# Substitutions in a nanobody against a bacterial ATP-cone protein

A tryptophan is the landmark of this site, a broad aromatic side chain on a helical surface of leucines and isoleucines with charged residues around the edges. The target is a bacterial ATP-cone domain-containing protein, possibly just one domain of it, and the binder is a nanobody (VHH). All the structures and binding effects here come from computation, and none has been measured.

Target sequence: MDQGVQVKKRDDGTLQPFDRNKVYNSLTAAGVMSNEAECLTVLMEHWVTRNAQSQVVKSSDIRGILIELLKILNPQVATVFESYKKP

Starting nanobody: QVQLVESGGGLVQAGGSLRLSCAASGFTISDSFNHWYRQAPGKEREWVAAIISDDGRTHYADSVKGRFTISRDNAKNTVYLQMNSLKPEDTAVYYCNVFIFRGPRLSAAYWGQGTQVTVSA

Backbone model:
Amino acid sequence: MDQGVQVKKRDDGTLQPFDRNKVYNSLTAAGVMSNEAECLTVLMEHWVTRNAQSQVVKSSDIRGILIELLKILNPQVATVFESYKKP
Amino acid sequence: QVQLVESGGGLVQAGGSLRLSCAASGFTISDSFNHWYRQAPGKEREWVAAIISDDGRTHYADSVKGRFTISRDNAKNTVYLQMNSLKPEDTAVYYCNVFIFRGPRLSAAYWGQGTQVTVSA
Repeated sequence: MDQGVQVKKRDDGTLQPFDRNKVYNSLTAAGVMSNEAECLTVLMEHWVTRNAQSQVVKSSDIRGILIELLKILNPQVATVFESYKKP
Repeated sequence: QVQLVESGGGLVQAGGSLRLSCAASGFTISDSFNHWYRQAPGKEREWVAAIISDDGRTHYADSVKGRFTISRDNAKNTVYLQMNSLKPEDTAVYYCNVFIFRGPRLSAAYWGQGTQVTVSA
């Protein structure tokens, strides 16, 4: 999606382009195997495209959906993912 | 009330084919993001394939690409997994899983009970 759905950052409200690699890397860092992480990243690309409000989504909403999906698929991984915080 | 029922498993020789079915009741399969997973004894469950409800695009684990095909029949409210060129390593219980979104929210998710596939050498 090169047309720029923007992600509104929770910390400072700034907008950054949606970056699927950040989703993918956060999933693999939490222990999701690569092919499943790709599948969930594709799911989030669809979700973002369908649910952007004037081309904007909140980063907190993206994180919330990922946590919900992981709780269903692998609760241990979900716990690791929930504990991850950026400085 | 809501159910996913897998069927079509069985014993097959290596090189053979099986078609798995995941019949949904209590909701409309076309509104969901559909997956197949499998779990061999003593191993963690692994993702196999997915079909995206909106555009019908399919995704596969590297271990099954070119051999397995996921598809959906909306009239029968059923997702299929066609498995060709089966190997003993494909032996597992196969589960279907669905995610259902209502707008931005994940409104429901379900797992089936599983169907056994056994591939003999």

Numbering runs sequentially along each chain, with no antibody scheme applied. Both chains have a W47, and the target's is the landmark. Every substitution is in the binder, and each step is compared with the working design, meaning the best one so far.

## Step 1: H59K/F99Y

Binder H59 in CDR2 grazes target V42, while F99 in CDR3 rests against target L69, I72 and L73. Here is the prediction for H59K/F99Y: binding is down, so the pair is dropped.

K59 only brushes target E38 and V42, and Y99 trades target L73 for L43. A hydroxyl may be unwelcome among these aliphatic side chains, but the lysine could equally be responsible.

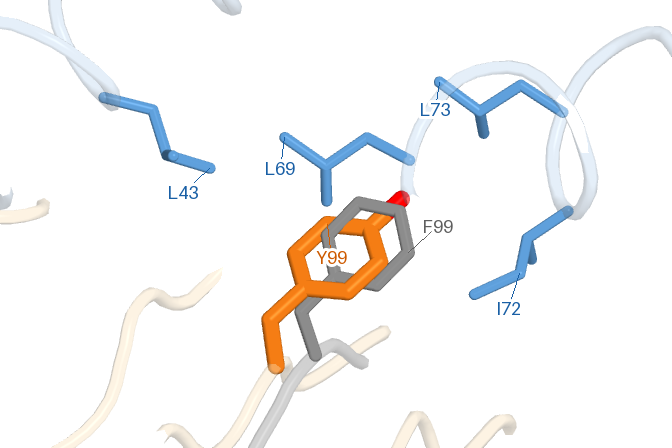
F99Y beside target L43, L69, I72 and L73, with the old side chain in gray, the new one in orange and target residues in blue. Each close-up shows one of several predicted models, with close polar atoms joined by dashes; only those that persist from model to model count as bonds in the text.

## Step 2: I52T

Binder I52 in CDR2 lies against target V42 and H46. With I52T, the modelled interaction is undisturbed, and I52 stays.

Threonine keeps target H46 and lets go of V42. It retains isoleucine's β-branch, which may be enough here.

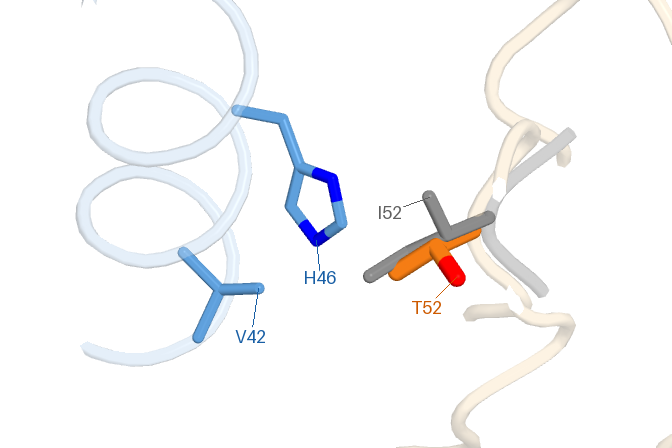
I52T with target V42 and H46.

## Step 3: I52V

The same isoleucine, touching target V42 and H46, now loses a carbon. The I52V variant is predicted to bind about as well as the working design, which is unchanged.

Valine makes only a glancing contact with target V42, so isoleucine's extra reach appears to add little.

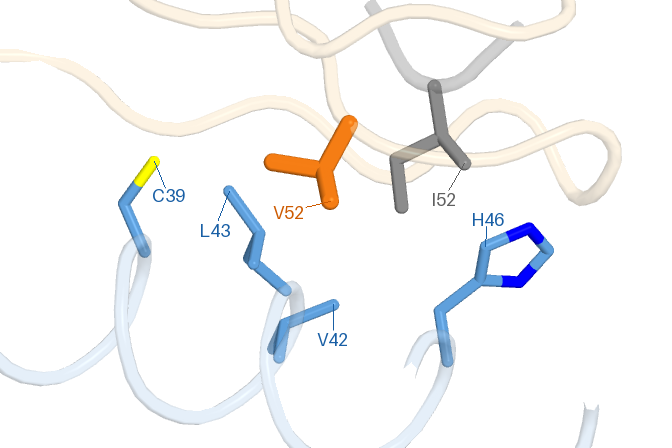
I52V with target C39, V42, L43 and H46.

## Step 4: L106R

Binder L106 in CDR3 leans on target E68 and L69. Here is the call for L106R: predicted binding is down, and the leucine stays.

You might expect a salt bridge to target E68, but arginine finds no lasting contact. Binder F99 also loses target L73, F101 loses target I65, and P104 loses its backbone hydrogen bond to target W47. The leucine probably helps seat the whole loop.

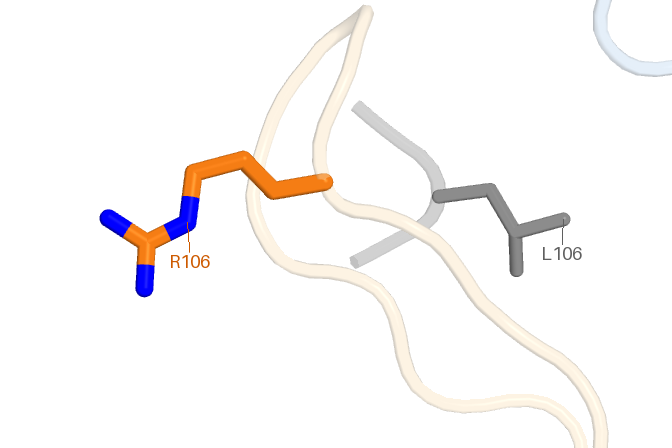
L106R with the old binder overlaid on the new pose, where no target residue is near enough to draw.

## Step 5: F101W

Binder F101 in CDR3 nestles among target L43, W47 and I65. Under F101W, the computed interaction is essentially unaffected, so it is not adopted.

Tryptophan keeps those partners and adds target L69, but binder L106 loses that same residue. The larger ring seems merely to take over a neighbour's contact.

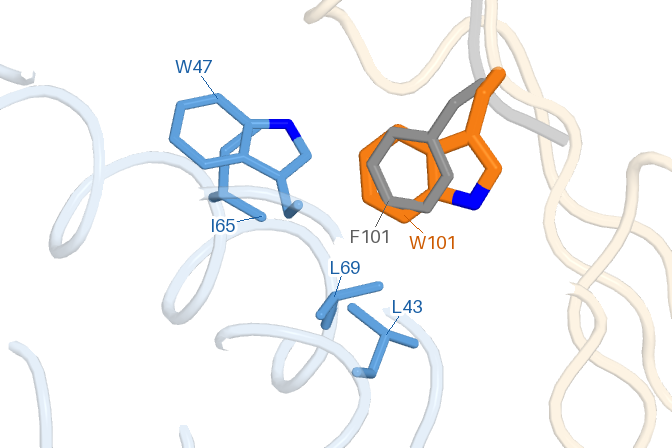
F101W with target L43, W47, I65 and L69.

## Step 6: N97V/F101W

Binder N97, at the base of CDR3, skims target I72 and L73, and F101 again starts against target L43, W47 and I65. The N97V/F101W variant is expected to be no different from the working design in binding, and is set aside.

V97 stays as marginal as the asparagine, while W101 repeats the exchange at target L69. Since F101W alone is neutral, a small uncharged replacement at 97 looks tolerated.

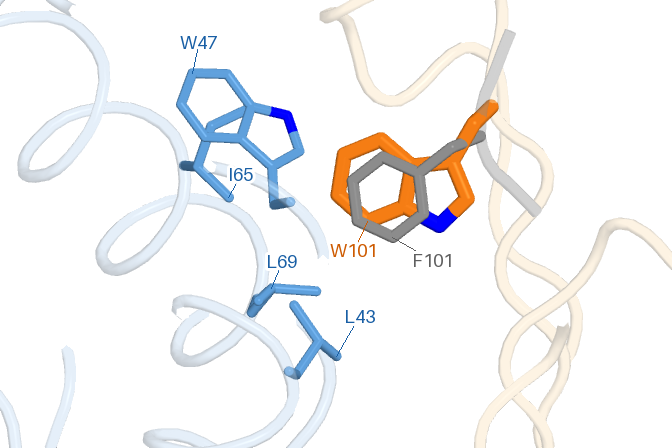
F101W, in the N97V/F101W variant, with target L43, W47, I65 and L69.

## Step 7: F33T

Binder F33 in CDR1 covers target C39 and L43. Here is the prediction for F33T: binding is up, and T33 enters the working design.

Threonine keeps target L43 and gives up C39, so the contacts alone don't explain the gain. Perhaps the phenyl ring is too bulky for the surfaces to settle together.

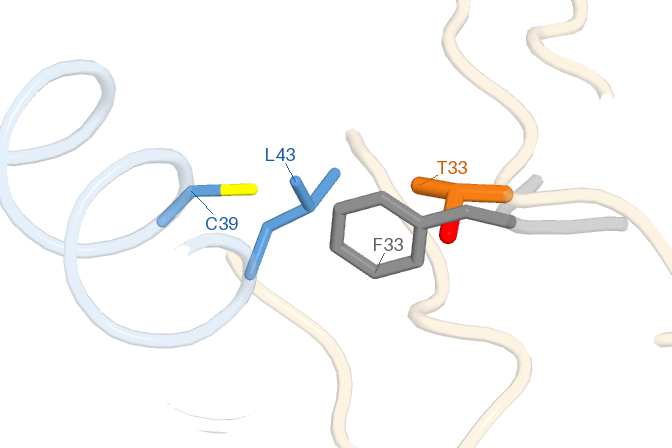
F33T with target C39 and L43.

## Step 8: T33S/F101Y

Binder T33 touches target L43, as does F101, which also meets target W47 and I65. Due to T33S/F101Y, the predicted interaction is undermined, and neither is kept.

S33 now hardly reaches target L43, and Y101 exchanges it for L69. Binder R105 gains a salt bridge to target E68, while P104 loses target N51. Uncovering target L43 is a plausible cost, though it can't be pinned on either substitution.

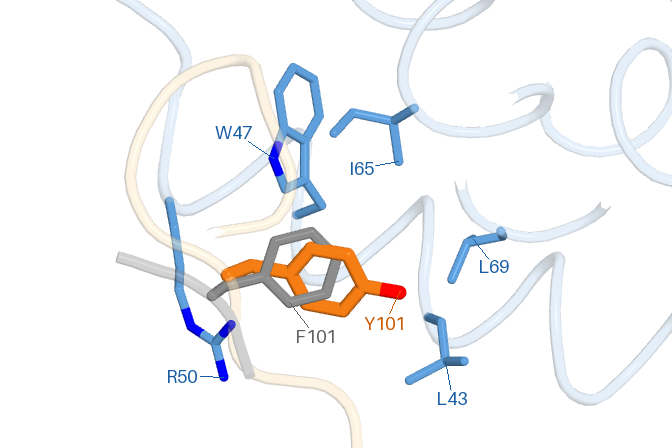
F101Y with target L43, W47, R50, I65 and L69.

## Step 9: F99L

Binder F99 sits against target L69, I72 and L73. The F99L variant is predicted to be a stronger binder than the working design, and replaces it.

Leucine holds the same partners, while binder H35 now reaches target L73 and L106 reaches target I72. A smaller hydrophobe probably lets its neighbours close in.

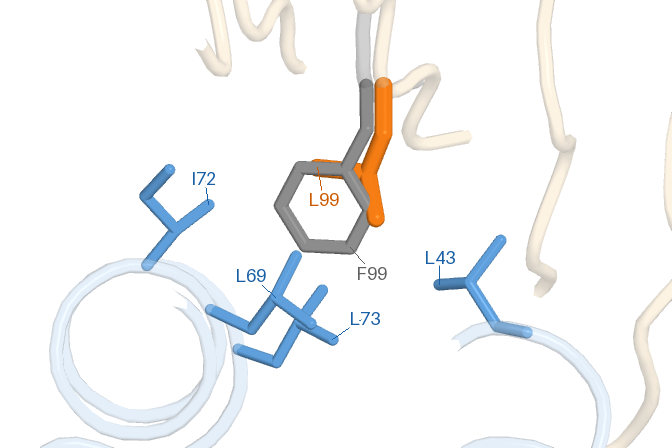
F99L with target L43, L69, I72 and L73.

## Step 10: L99F/F101W

Binder L99 contacts target L69, I72 and L73, and F101 contacts target L43, W47 and I65. Here is the call for L99F/F101W: modelled binding is down, so L99 and F101 remain.

F99 touches the same residues as leucine, and W101 again takes target L69 from binder L106. Undoing step 9 is the likelier cause, given that F101W was neutral earlier, but the pair is not separated in this background.

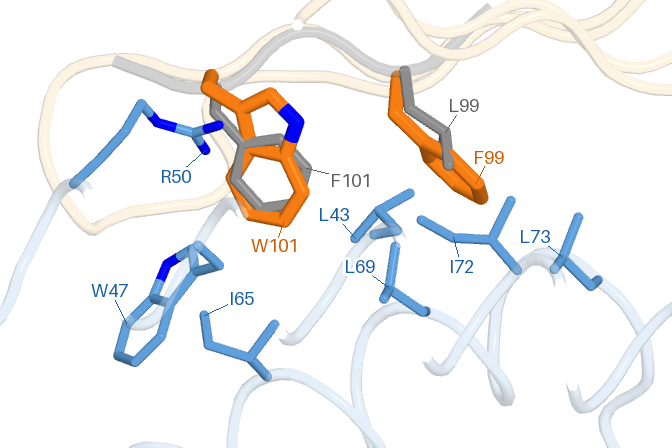
L99F/F101W with target L43, W47, R50, I65, L69, I72 and L73.

## Step 11: A50V

Binder A50 in CDR2 just reaches target C39. With A50V, the computed interaction is about the same, and alanine stays.

Valine presses on target C39, but binder I52 shifts from target C39 and V42 to L43 and H46, and binder D55 loses a hydrogen bond to target H46. The gains and losses seem to cancel.

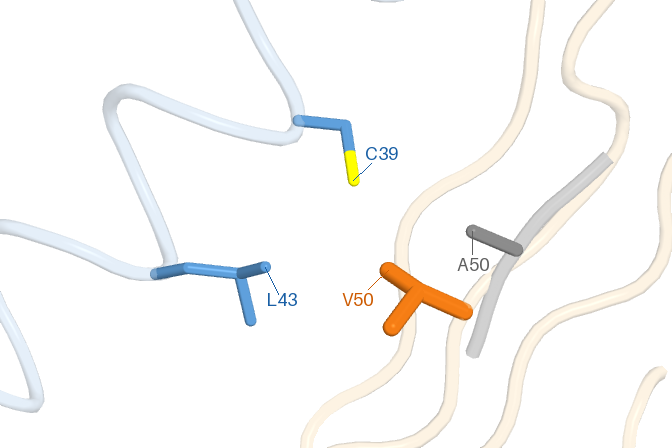
A50V with target C39 and L43.

## Step 12: L106N

Binder L106 now spans target E68, L69 and I72. The L106N variant is predicted to be a far weaker binder than the working design, and is discarded.

Asparagine only grazes target E68. Binder P104 and R105 find new contacts, but L99 loses target I72, and framework contacts with target C39 and L73 go too. As with arginine, a polar side chain apparently can't replace leucine's hydrophobic support.

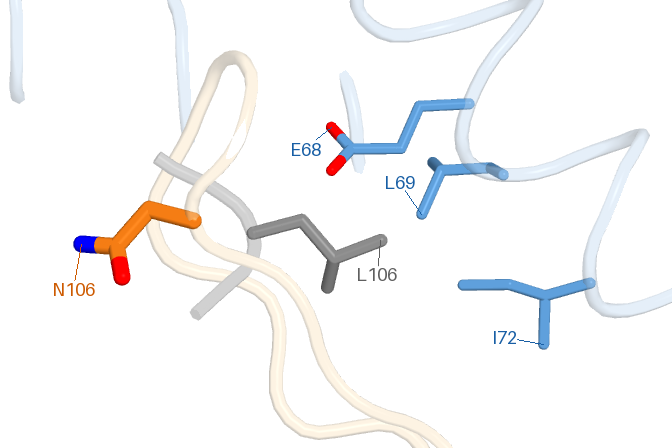
L106N with target E68, L69 and I72.

## Step 13: D54Y/R57G

In CDR2, binder D54 touches target H46 and forms a salt bridge with target R50, while R57 brushes target V42 and H46. Here is the prediction for D54Y/R57G: binding is up, and both are carried forward.

Y54 lies across target L43, H46, W47 and R50, with a backbone hydrogen bond to R50, and G57 makes no persistent contact. Binder W111 gains a hydrogen bond to the backbone of target I72, though L99 loses target L73 and L106 loses target L69. Broad aromatic packing may outweigh the salt bridge, but removing the arginine could also contribute.

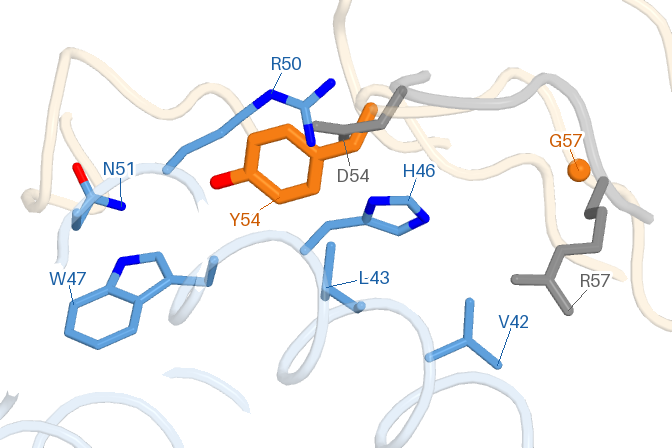
D54Y/R57G with target V42, L43, H46, W47, R50 and N51.

## Step 14: A50V

In the updated CDR2, binder A50 still only skims target C39. Due to A50V, the modelled interaction is weakened, so it is left out.

Valine again meets target C39, and binder I52 again loses target C39 and V42. This time binder Y54 also loses target L43. The extra bulk, harmless in step 11, may now disturb the tyrosine's fit.

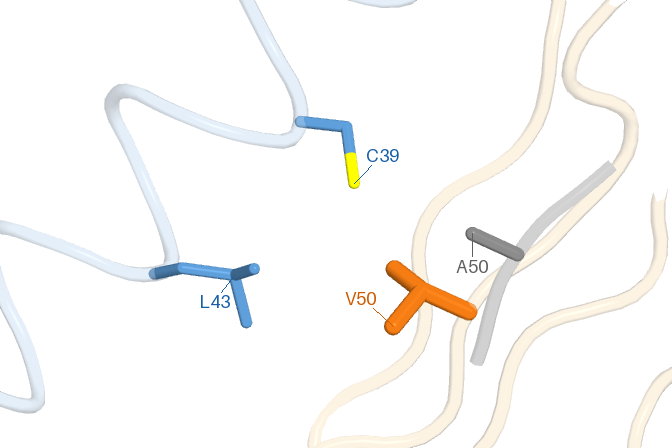
A50V in the D54Y/R57G background, with target C39 and L43.

## Step 15: N97D

Binder N97 lies at the fringe of target I72 and L73. The N97D variant is expected to bind far more weakly than the working design, and is dropped.

Aspartate still brushes target L73, and the contacts change too little to explain the loss. The likely cost is burying a charge beside hydrophobic residues.

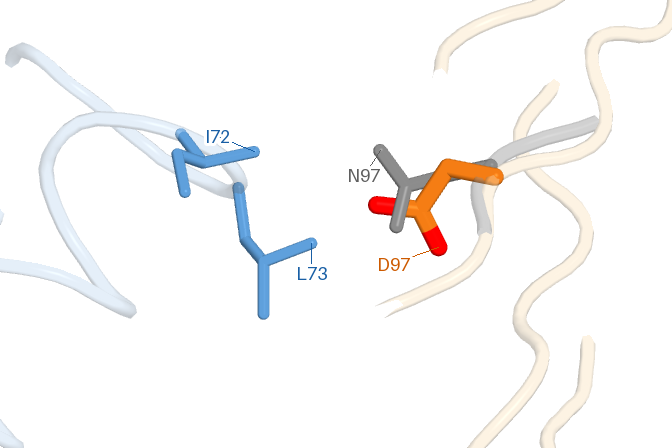
N97D with target I72 and L73.

## Step 16: N97Y

The same asparagine, in light contact with target I72 and L73, becomes aromatic. Here is the call for N97Y: predicted binding is sharply down, and N97 stays.

Tyrosine does settle against target L73, but binder H35 loses that residue and W111 loses its hydrogen bond to target I72. Considering valine's earlier tolerance, the space seems to suit small, uncharged side chains.

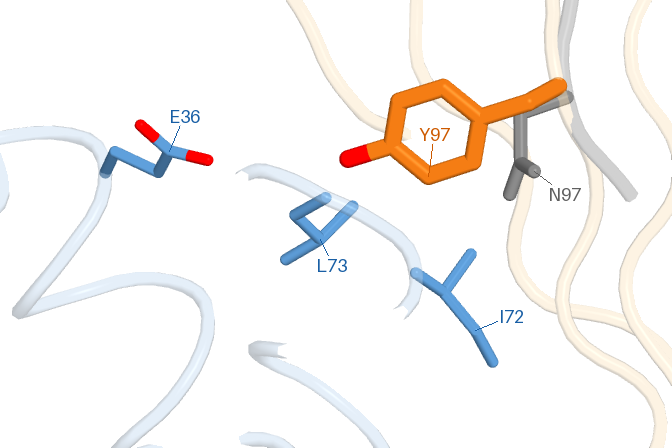
N97Y with target E36, I72 and L73.

## Step 17: I52V

Binder I52 now contacts target C39, V42 and L43. With I52V, the computed interaction is again undisturbed, and isoleucine is retained.

Valine keeps only target L43. As in steps 2 and 3, a shorter β-branched residue appears sufficient.

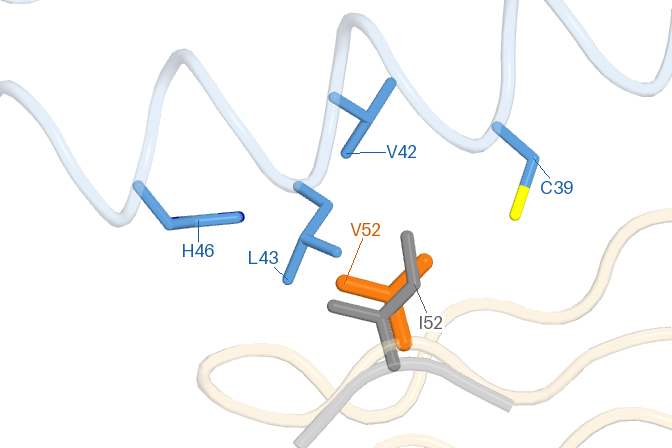
I52V in the D54Y/R57G background, with target C39, V42, L43 and H46.

## Step 18: H59Y/L106K

Binder H59 now rests on target C39 and V42, and L106 on target E68 and I72. The H59Y/L106K variant is predicted to be much weaker than the working design, and is not kept.

Y59 adds target E38, but K106 only grazes target I65. Binder Y54 loses target W47, and L99 swaps target I72 for L69 and L73. The lysine is the natural suspect after the other polar replacements at 106, although H59Y is never tested alone.

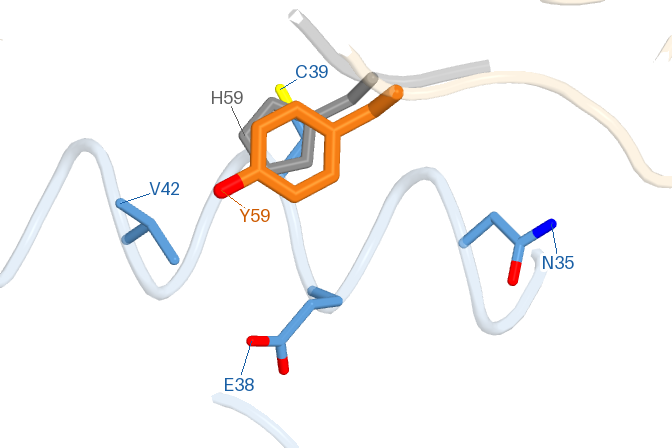
H59Y with target N35, E38, C39 and V42.

## Step 19: I52S/S107P

Binder I52 lies against target C39, V42 and L43, while S107 in CDR3 has no stable target contact. Here is the prediction for I52S/S107P: binding is far down, and the working design stands.

S52 merely skims target V42, whereas P107 meets target I65, E68 and L69. Binder H35 and R45 lose target L73, and binder W47 loses target C39. Serine may be too small, proline may reshape CDR3, or both.

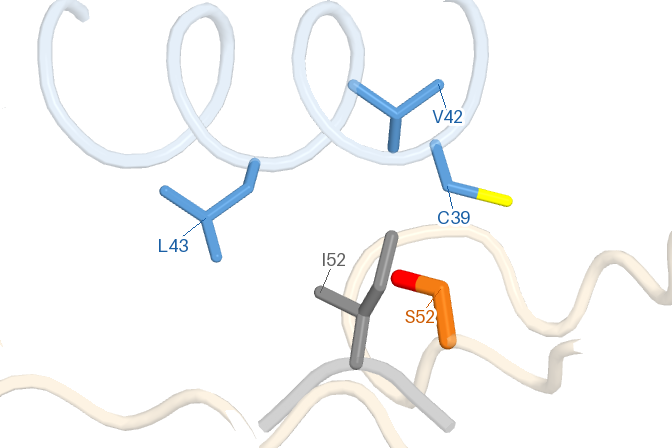
I52S with target C39, V42 and L43.

## The resulting design

The best design overall is the one from step 13, F33T/D54Y/R57G/F99L. It is predicted to bind far better than the starting nanobody, and its interface is modelled with confidence.

Final sequence: QVQLVESGGGLVQAGGSLRLSCAASGFTISDSTNHWYRQAPGKEREWVAAIISYDGGTHYADSVKGRFTISRDNAKNTVYLQMNSLKPEDTAVYYCNVLIFRGPRLSAAYWGQGTQVTVSA

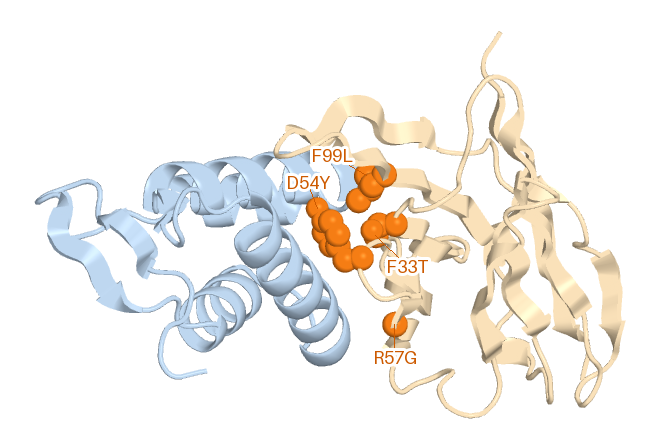
The whole final complex, with the target in pale blue, the binder in pale orange and side chains that differ from the start as orange spheres.

## What this target wants

The predictions favor hydrophobic coverage of two neighbouring patches. Around target L43 and W47, binder F101 and Y54 supply aromatic surface, and P104 adds packing and a backbone hydrogen bond to target W47. Tryptophan is tolerated at 101 without a gain, and Y54 is supported only in combination with G57. Around target E68, I72 and L73, leucine is favored at binder 99 and 106, with H35, A109 and W111 alongside.

The binder's framework also carries the modelled interface. Y37 hydrogen-bonds to target E36, Y60 and D62 to target N35, and R45 and W111 to the backbone of target L73 and I72 respectively. Binder W47 covers target N35, E36 and C39.

Elsewhere in the binder, the predictions favor modest size: threonine over phenylalanine at 33, alanine at 50, a β-branched residue at 52, and a small uncharged one at 97. They argue against polar or charged residues at 106, aspartate or tyrosine at 97, and extra bulk that gains a contact by displacing a neighbour.